Student: The target is a bacterial nitric oxide synthase, possibly just one domain: MIKVLFGTESGNSEMAADDIAQYIRDNGESAQVIPMEDCDVSDLAATGFAIVITSTYGEGELPETTKPFHDALAEIRPDLSALKFAAFGLGDSTYETYGNGIDVVSGLLRNLGAQQIGDTGRHDAAKGLALSQVAVDWVSKYLPELGRRAA

The starting design is a 65-residue minibinder: MPPPQDDYIGFSEPFTEERALRRIAVLERYLRRLKAKGASEKRIAKVEKKLEEAKRAFEEWLRSQ

A model of the two together, with the target as the first chain:
Amino acid sequence: MIKVLFGTESGNSEMAADDIAQYIRDNGESAQVIPMEDCDVSDLAATGFAIVITSTYGEGELPETTKPFHDALAEIRPDLSALKFAAFGLGDSTYETYGNGIDVVSGLLRNLGAQQIGDTGRHDAAKGLALSQVAVDWVSKYLPELGRRAA
Amino acid sequence: MPPPQDDYIGFSEPFTEERALRRIAVLERYLRRLKAKGASEKRIAKVEKKLEEAKRAFEEWLRSQ
Repeated sequence: MIKVLFGTESGNSEMAADDIAQYIRDNGESAQVIPMEDCDVSDLAATGFAIVITSTYGEGELPETTKPFHDALAEIRPDLSALKFAAFGLGDSTYETYGNGIDVVSGLLRNLGAQQIGDTGRHDAAKGLALSQVAVDWVSKYLPELGRRAA
Repeated sequence: MPPPQDDYIGFSEPFTEERALRRIAVLERYLRRLKAKGASEKRIAKVEKKLEEAKRAFEEWLRSQ
């Protein structure tokens, strides 16, 4: 079971999460899409594998549904040494703070002991590529590794 | 306040019927979650506005076909 966690302001991270989860299922693994606001961060330690997806708000702030997740992690500081995760961010490279939301969240997860699998994926609103295509192309690079480790 | 970096309806990504309908469905699902959790009226209203904008964008796209 791979948990696909998303935080969003405009709904686009949720669309990316749905597309990533569907790709995982089409390739024979189980996936559950979970809003970050529904995730108890104390339960992450038992998750095994997660994909975390968030956008960046404004000048580099976290989206409203991402911020409580981040703040709970920072306050509770669960031991995430057993967690493996992949990170995908949404943003706009015309901002100096492009992709800051996913970098802040992934950095905190690593600080709490989690192992990041692969490179951080990124959608850039300035480049004119379809969100679903970028997200699915990104996860396809790492799914064989994620699936082997989830088994 | 500057717009969210991921708020790009009408930006570089191609508009399609499937994507527009999926975005509406996603926002409806998000709105249902907020109401079930007792989110503030301000937060609910913000998502309701985004949903109305998504529906209007789809209706405008339909008229242009």

Where do they meet?

Tutor: The binder's opening loop runs past target Tyr95, Asn12 and Gly128. Its first helix lies against target Met15 and pairs basic side chains with target Glu14, Asp18, Asp19, Glu37 and Asp38. Its second helix reaches target Glu9 and Glu64. All structures and outcomes here are computed predictions, not assay results.

Student: The first trial swaps two binder loop residues that lack steady target contacts. Would I regret ordering Ile9Leu with Ala39Arg?

Tutor: Probably; predicted binding gets worse. The variant cannot be placed reliably on the target, so contacts cannot explain the decline.

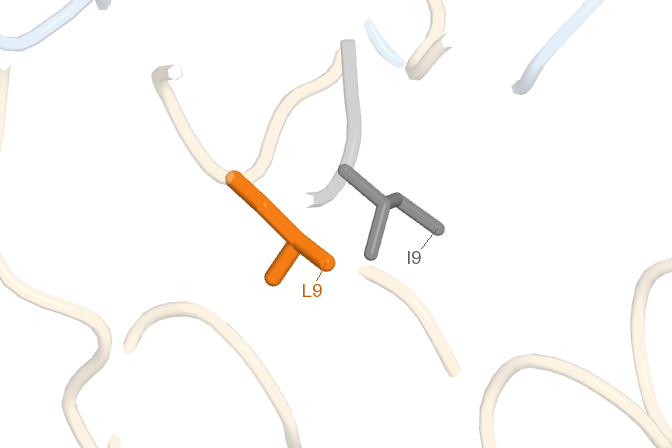
Ile9Leu overlaid on the earlier pose, with the old side chain gray and the new orange; target residues, blue in close-ups, are too distant to appear here. In every panel, a dashed line is a polar contact in that particular model; some don't hold up in repeat predictions, and the text doesn't count them.

Student: Binder Lys46, in the second helix, forms a salt bridge with target Glu9. Evaluate Lys46Asn: better binder, worse binder, or equivalent?

Tutor: Equivalent, by prediction, so the starting design stays. Asparagine makes no lasting contact, suggesting that this bridge adds little.

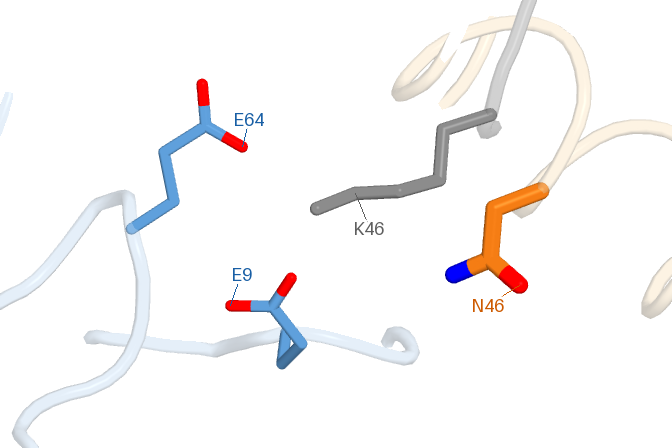
Lys46Asn with target Glu9 and Glu64.

Student: Binder Tyr30, in the first helix, rests against target Thr8. If I drop Tyr30Leu from the panel, do I miss a better binder?

Tutor: Yes, keep it; predicted binding is far better, making this the running best. Leucine still touches target Thr8, while binder Glu13 gains a hydrogen bond to target Ser132 and binder Arg43 gains contacts with target Glu9. The smaller hydrophobic side chain may let the whole binder settle more snugly.

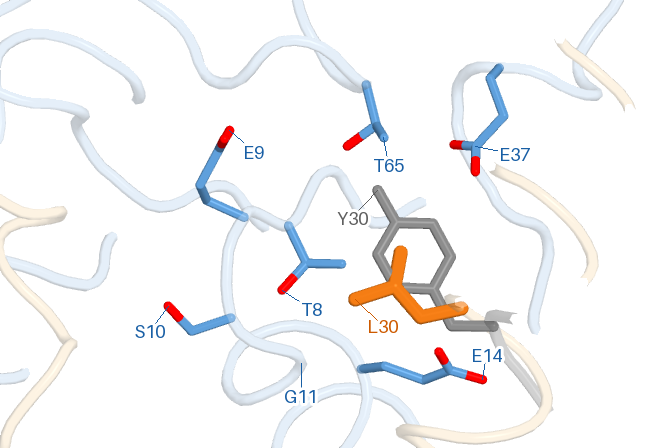
Tyr30Leu with target Thr8, Ser10, Glu14 and their neighbours.

Student: In the binder's helices, Arg19 pairs with target Asp19, Leu30 touches target Thr8, Arg43 pairs with target Glu9 and Glu64, and Lys50 touches target Ser10. Briefly: Arg19Gly, Leu30Arg, Arg43Thr and Lys50Gly together, and binding?

Tutor: They are predicted to impair it greatly. Both glycines lose contact, the new arginine hydrogen-bonds to the target backbone at Thr8 and Glu9, and threonine bonds to target Glu64. Glycine may destabilize the helices, and a long charged side chain may fit poorly at position 30, but the effects cannot be separated.

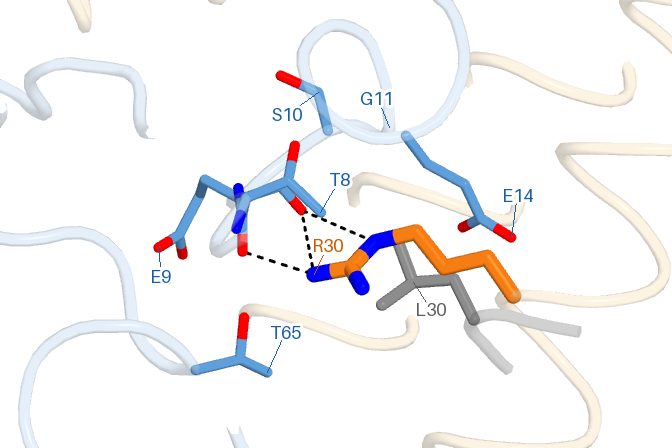
Leu30Arg with target Thr8, Glu9 and their neighbours.

Student: Binder Arg23, in the first helix, hydrogen-bonds to the target's Asn12 and Ser10 backbone and lies against its Met15. Does the Arg23Gln variant hold on more tightly?

Tutor: Seemingly not; its modelled grip loosens sharply. Glutamine keeps the Met15 contact but loses both bonds, and binder Glu13 and Arg19 lose contacts too. Arginine's reach and multiple hydrogen-bond donors probably help position the binder.

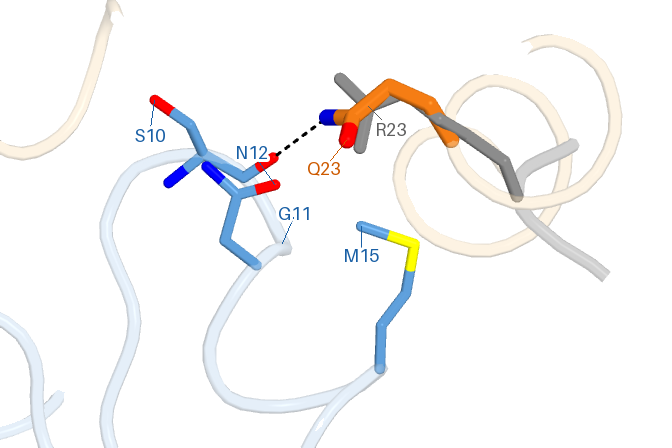
Arg23Gln with target Ser10, Gly11, Asn12 and Met15.

Student: In the binder's loop, Asp6 bonds through its backbone to target Asn12, Ile9 nestles among target Asn12, Leu90, His123 and Leu131, and Ser12 meets target Gly128 and Leu129. Binder Arg43 bridges target Glu9 and Glu64. Is binding worse or better with Asp6Ile, Ile9Val, Ser12Thr and Arg43Lys?

Tutor: Neither; it is computed to be about unchanged. The new isoleucine and valine only graze the target, threonine bonds to target Gly128's backbone, and lysine keeps both bridges. These loop positions apparently tolerate some change.

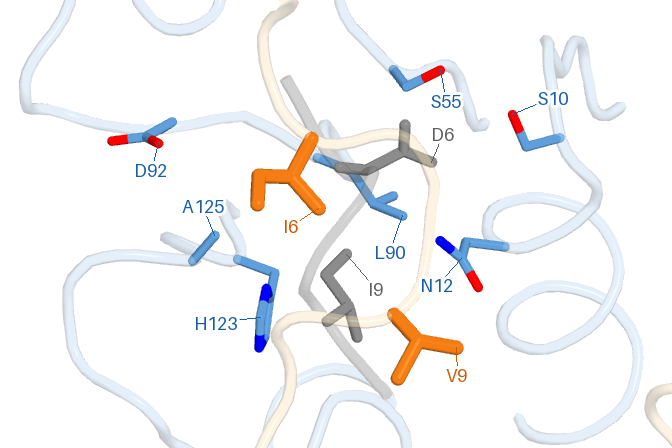
Asp6Ile and Ile9Val with target residues including Asn12, Ser55, Leu90 and His123.

Student: Binder Asp6 has that backbone bond, while binder Glu13, also in the loop, engages target Ala130, Leu131 and Ser132. Is Asp6Glu with Glu13Asp something I'd regret ordering?

Tutor: Not really; expected binding is similar. Glutamate reaches target Thr8, Ser55 and the backbone from Glu9 to Asn12. Aspartate preserves position 13's hydrogen bonds but sits near the like-charged target Asp19. A gain and a cost may cancel.

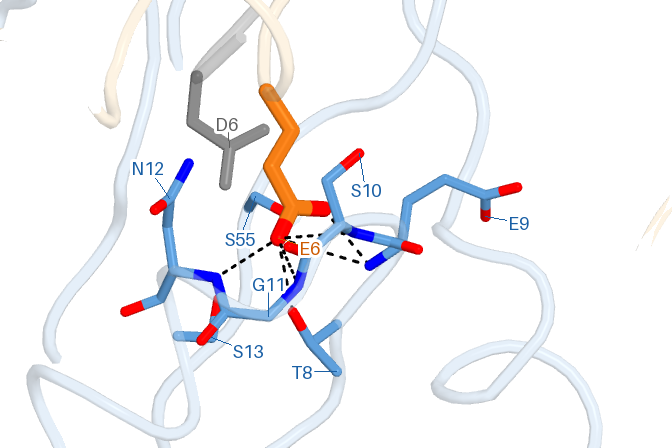
Asp6Glu with target Thr8 through Ser13, and Ser55.

Student: Arg43Glu reverses the binder charge that pairs with target Glu9 and Glu64. Better, worse, or equivalent?

Tutor: Equivalent in the prediction. Glutamate now faces both acids, yet still rests on target Glu64, and binder Lys46 picks up a bridge to target Glu9. That may compensate; a positive charge at position 43 seems dispensable.

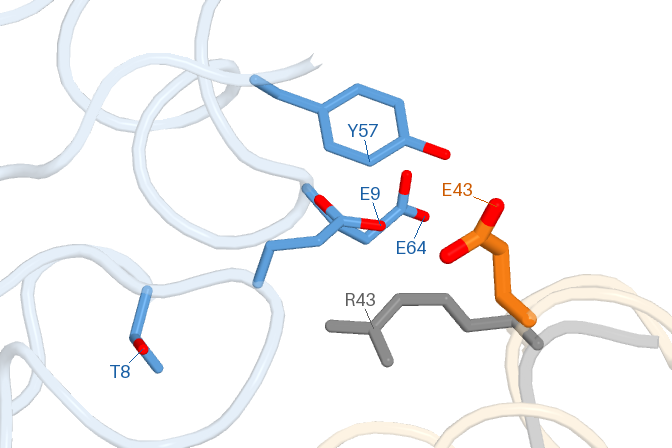
Arg43Glu with target Thr8, Glu9, Tyr57 and Glu64.

Student: Binder Glu13 bonds to target Leu131 and Ser132, and binder Leu30 touches target Thr8. The binder's helical Arg33 meets target Phe6, Pro35, Glu14 and Glu37, and its Val47 grazes target Glu9. Would dropping the combination Glu13Met, Leu30Gln, Arg33His and Val47Arg mean missing a better binder?

Tutor: No, drop it; predicted binding declines steeply, and no dependable pose emerges. Disturbing hydrogen bonds, packing and salt bridges at once may be too much, though no single swap can be blamed.

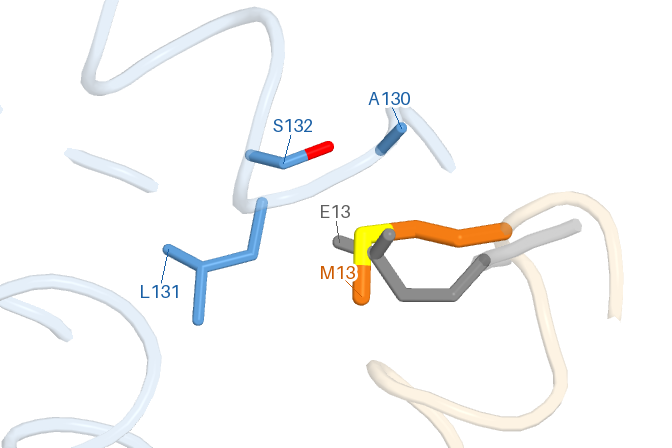
Glu13Met overlaid on the earlier pose, with target Ala130, Leu131 and Ser132.

Student: Binder Pro2, near the chain's tip, touches target Glu59. Briefly: Pro2Gln and binding?

Tutor: No appreciable predicted effect. Glutamine touches target Gly58, Glu59 and Tyr95, and binder Pro3 gains a backbone bond to target Gly58. Extra contacts at a potentially mobile end may be worth little.

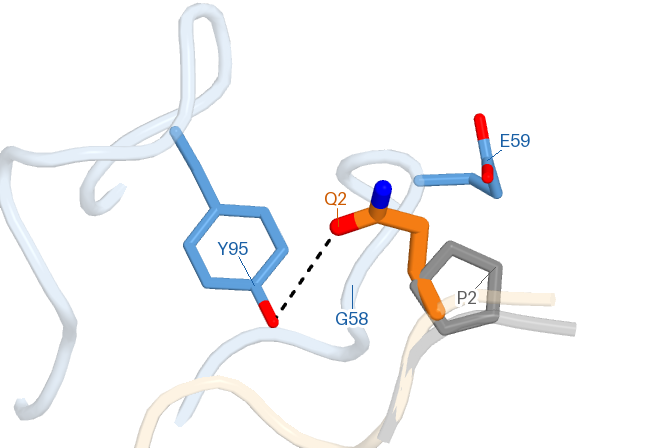
Pro2Gln with target Gly58, Glu59 and Tyr95.

Student: Binder Asp7, in the loop, hydrogen-bonds to target Ser10, and binder Arg43 still bridges target Glu9 and Glu64. Does Asp7Glu with Arg43His hold on more tightly?

Tutor: Seemingly yes; predicted binding improves, and both swaps join Tyr30Leu in the running best. Glutamate only brushes target Ser10, while histidine hydrogen-bonds to both acids. Binder Asp6 and Ser40 gain bonds to target Ser55 and Glu64, respectively. The compact histidine may fit more closely, but neither swap is tested alone.

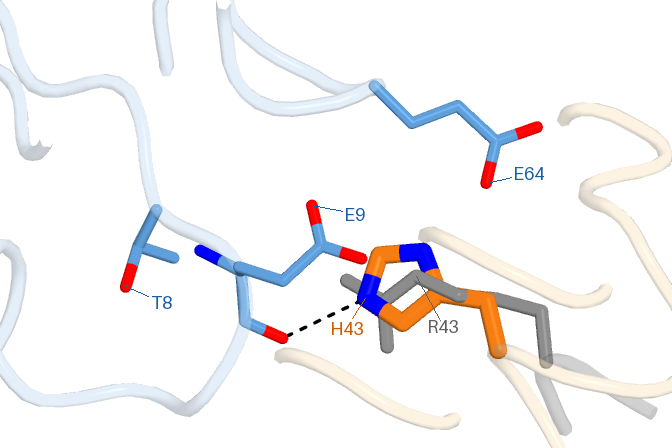
Arg43His with target Thr8, Glu9 and Glu64.

Student: In the binder's loops, Asp6 now bonds to target Asn12 and Ser55, Tyr8 skims target Asp92 and Ala125, and Ala39 skims target Glu64. Binder Lys46 pairs with target Glu9. Is binding worse or better with Asp6Met, Tyr8Gln, Ala39Arg and Lys46Arg?

Tutor: Better, as modelled, and all four enter the running best. Methionine lies against target Tyr57 and glutamine against target Ala125. Binder Arg39 bridges to target Glu37, while binder Arg46 keeps its bridge and adds target Tyr57. Binder Glu7 now settles into the target segment from Thr8 to Ser13. Removing the neighbouring aspartate may make room for it, though the credit belongs to the whole set.

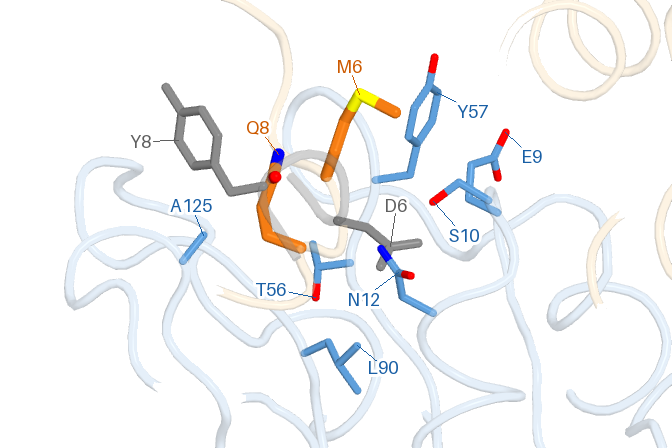
Asp6Met and Tyr8Gln with target residues including Asn12, Tyr57 and Ala125.

Student: Binder Phe11 and Ser12 make backbone bonds to target Gly128. In its first helix, Leu27 brushes target Ser10 and Gly11, and Leu34 brushes target Thr65. Would I regret ordering Phe11Tyr, Ser12Ala, Leu27Ile and Leu34Phe together?

Tutor: Probably; computed binding worsens. The backbone bonds survive, tyrosine leans on target Gly128, isoleucine grazes target Ser10, and phenylalanine meets target Glu64. However, binder Glu7 loses contacts with target Glu9 and Ser13, so the swaps may indirectly unsettle the loop.

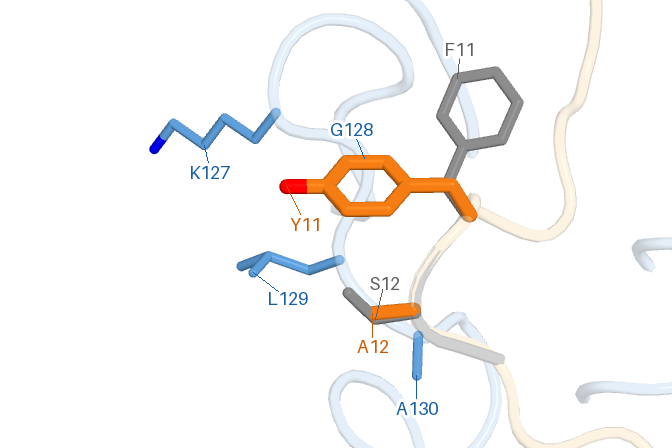
Ser12Ala and Phe11Tyr with target Lys127 through Ala130.

Student: Binder Phe58, in the second helix, has no stable contact with the target. How do you rate Phe58Tyr?

Tutor: Equivalent in predicted binding. Tyrosine makes no steady contact either, so its added hydroxyl presumably contributes nothing at the interface.

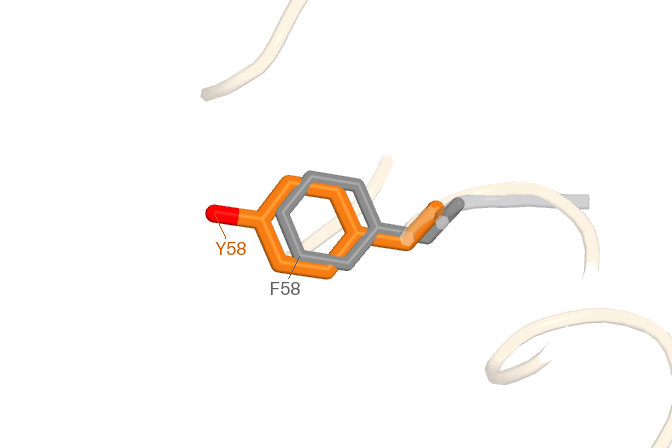
Phe58Tyr, with no target residue near enough to draw.

Student: Binder Met6 touches target Tyr57, and binder Glu7 bonds extensively between target Thr8 and Ser13 and to target Ser55. Binder Arg39 pairs with target Glu37, and binder Val47 grazes target Glu9. Would I miss a better binder by dropping the set Met6Asp, Glu7Asp, Arg39Ala and Val47Ala?

Tutor: No, drop it; binding is expected to decline. Binder Asp6 meets target Asn12, Ser55 and Leu90, but binder Asp7 retains only a bond to target Ser10. The alanines make little or no contact. Aspartate may be too short for position 7's network, and the lost salt bridge could matter too.

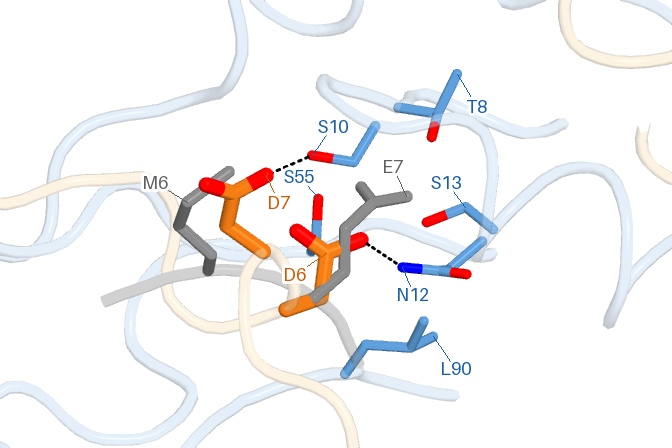
Glu7Asp and Met6Asp, with the old binder overlaid on the new pose, beside target Thr8, Ser10, Asn12, Ser13, Ser55 and Leu90.

Student: Binder Glu13 bonds to the backbone of target Leu131 and Ser132, and to the latter's side chain. Briefly: Glu13Met alone, and binding?

Tutor: It impairs predicted binding. Methionine still touches target Ala130, but those bonds vanish, and binder Pro4 and Gln5 lose some packing. This spot likely needs hydrogen-bond acceptors, which aspartate also supplies.

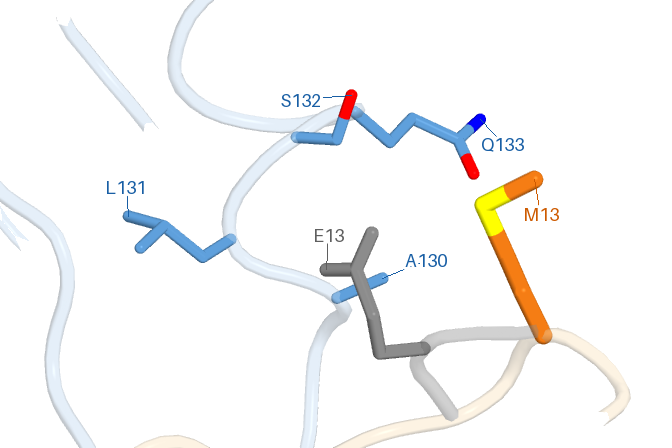
Glu13Met with target Ala130 through Gln133.

Student: Which design comes out best overall?

Tutor: The one carrying Asp6Met, Asp7Glu, Tyr8Gln, Tyr30Leu, Ala39Arg, Arg43His and Lys46Arg. It is predicted to bind far better than the start, with a confidently modelled interface: MPPPQMEQIGFSEPFTEERALRRIAVLERLLRRLKAKGRSEKHIARVEKKLEEAKRAFEEWLRSQ

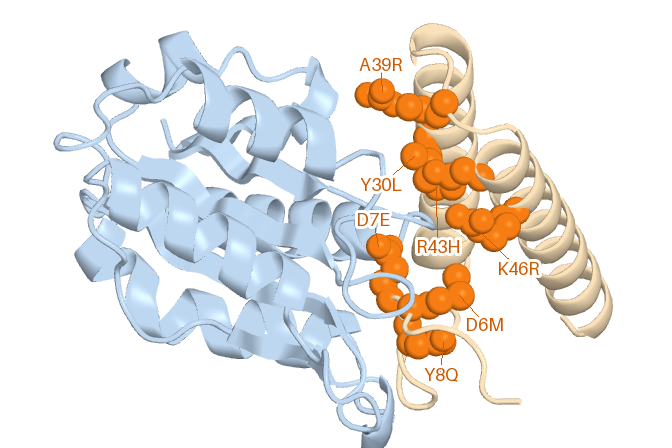
The final complex, with the target pale blue, the binder pale orange and side chains that differ from the start as orange spheres.

Student: So what does this target want from a binder?

Tutor: The predictions most clearly favor leucine at binder position 30 against target Thr8, arginine at 23 reaching target Asn12, and an acidic side chain at 13 beside target Leu131 and Ser132. Single swaps support each.

On evidence from combined swaps, they also favor binder Glu7 in the target's Thr8 to Ser13 segment, binder Met6 and Arg46 against target Tyr57, and binder Arg39 and His43 beside the target's acids. Binder Arg22, Arg29, Arg33 and Lys37 complement the acidic surface, though none is tested alone, and not every salt bridge matters.

They argue against shortening binder Arg23 or making Glu13 nonpolar and, less certainly, against glycines in the helices or polar side chains at position 30.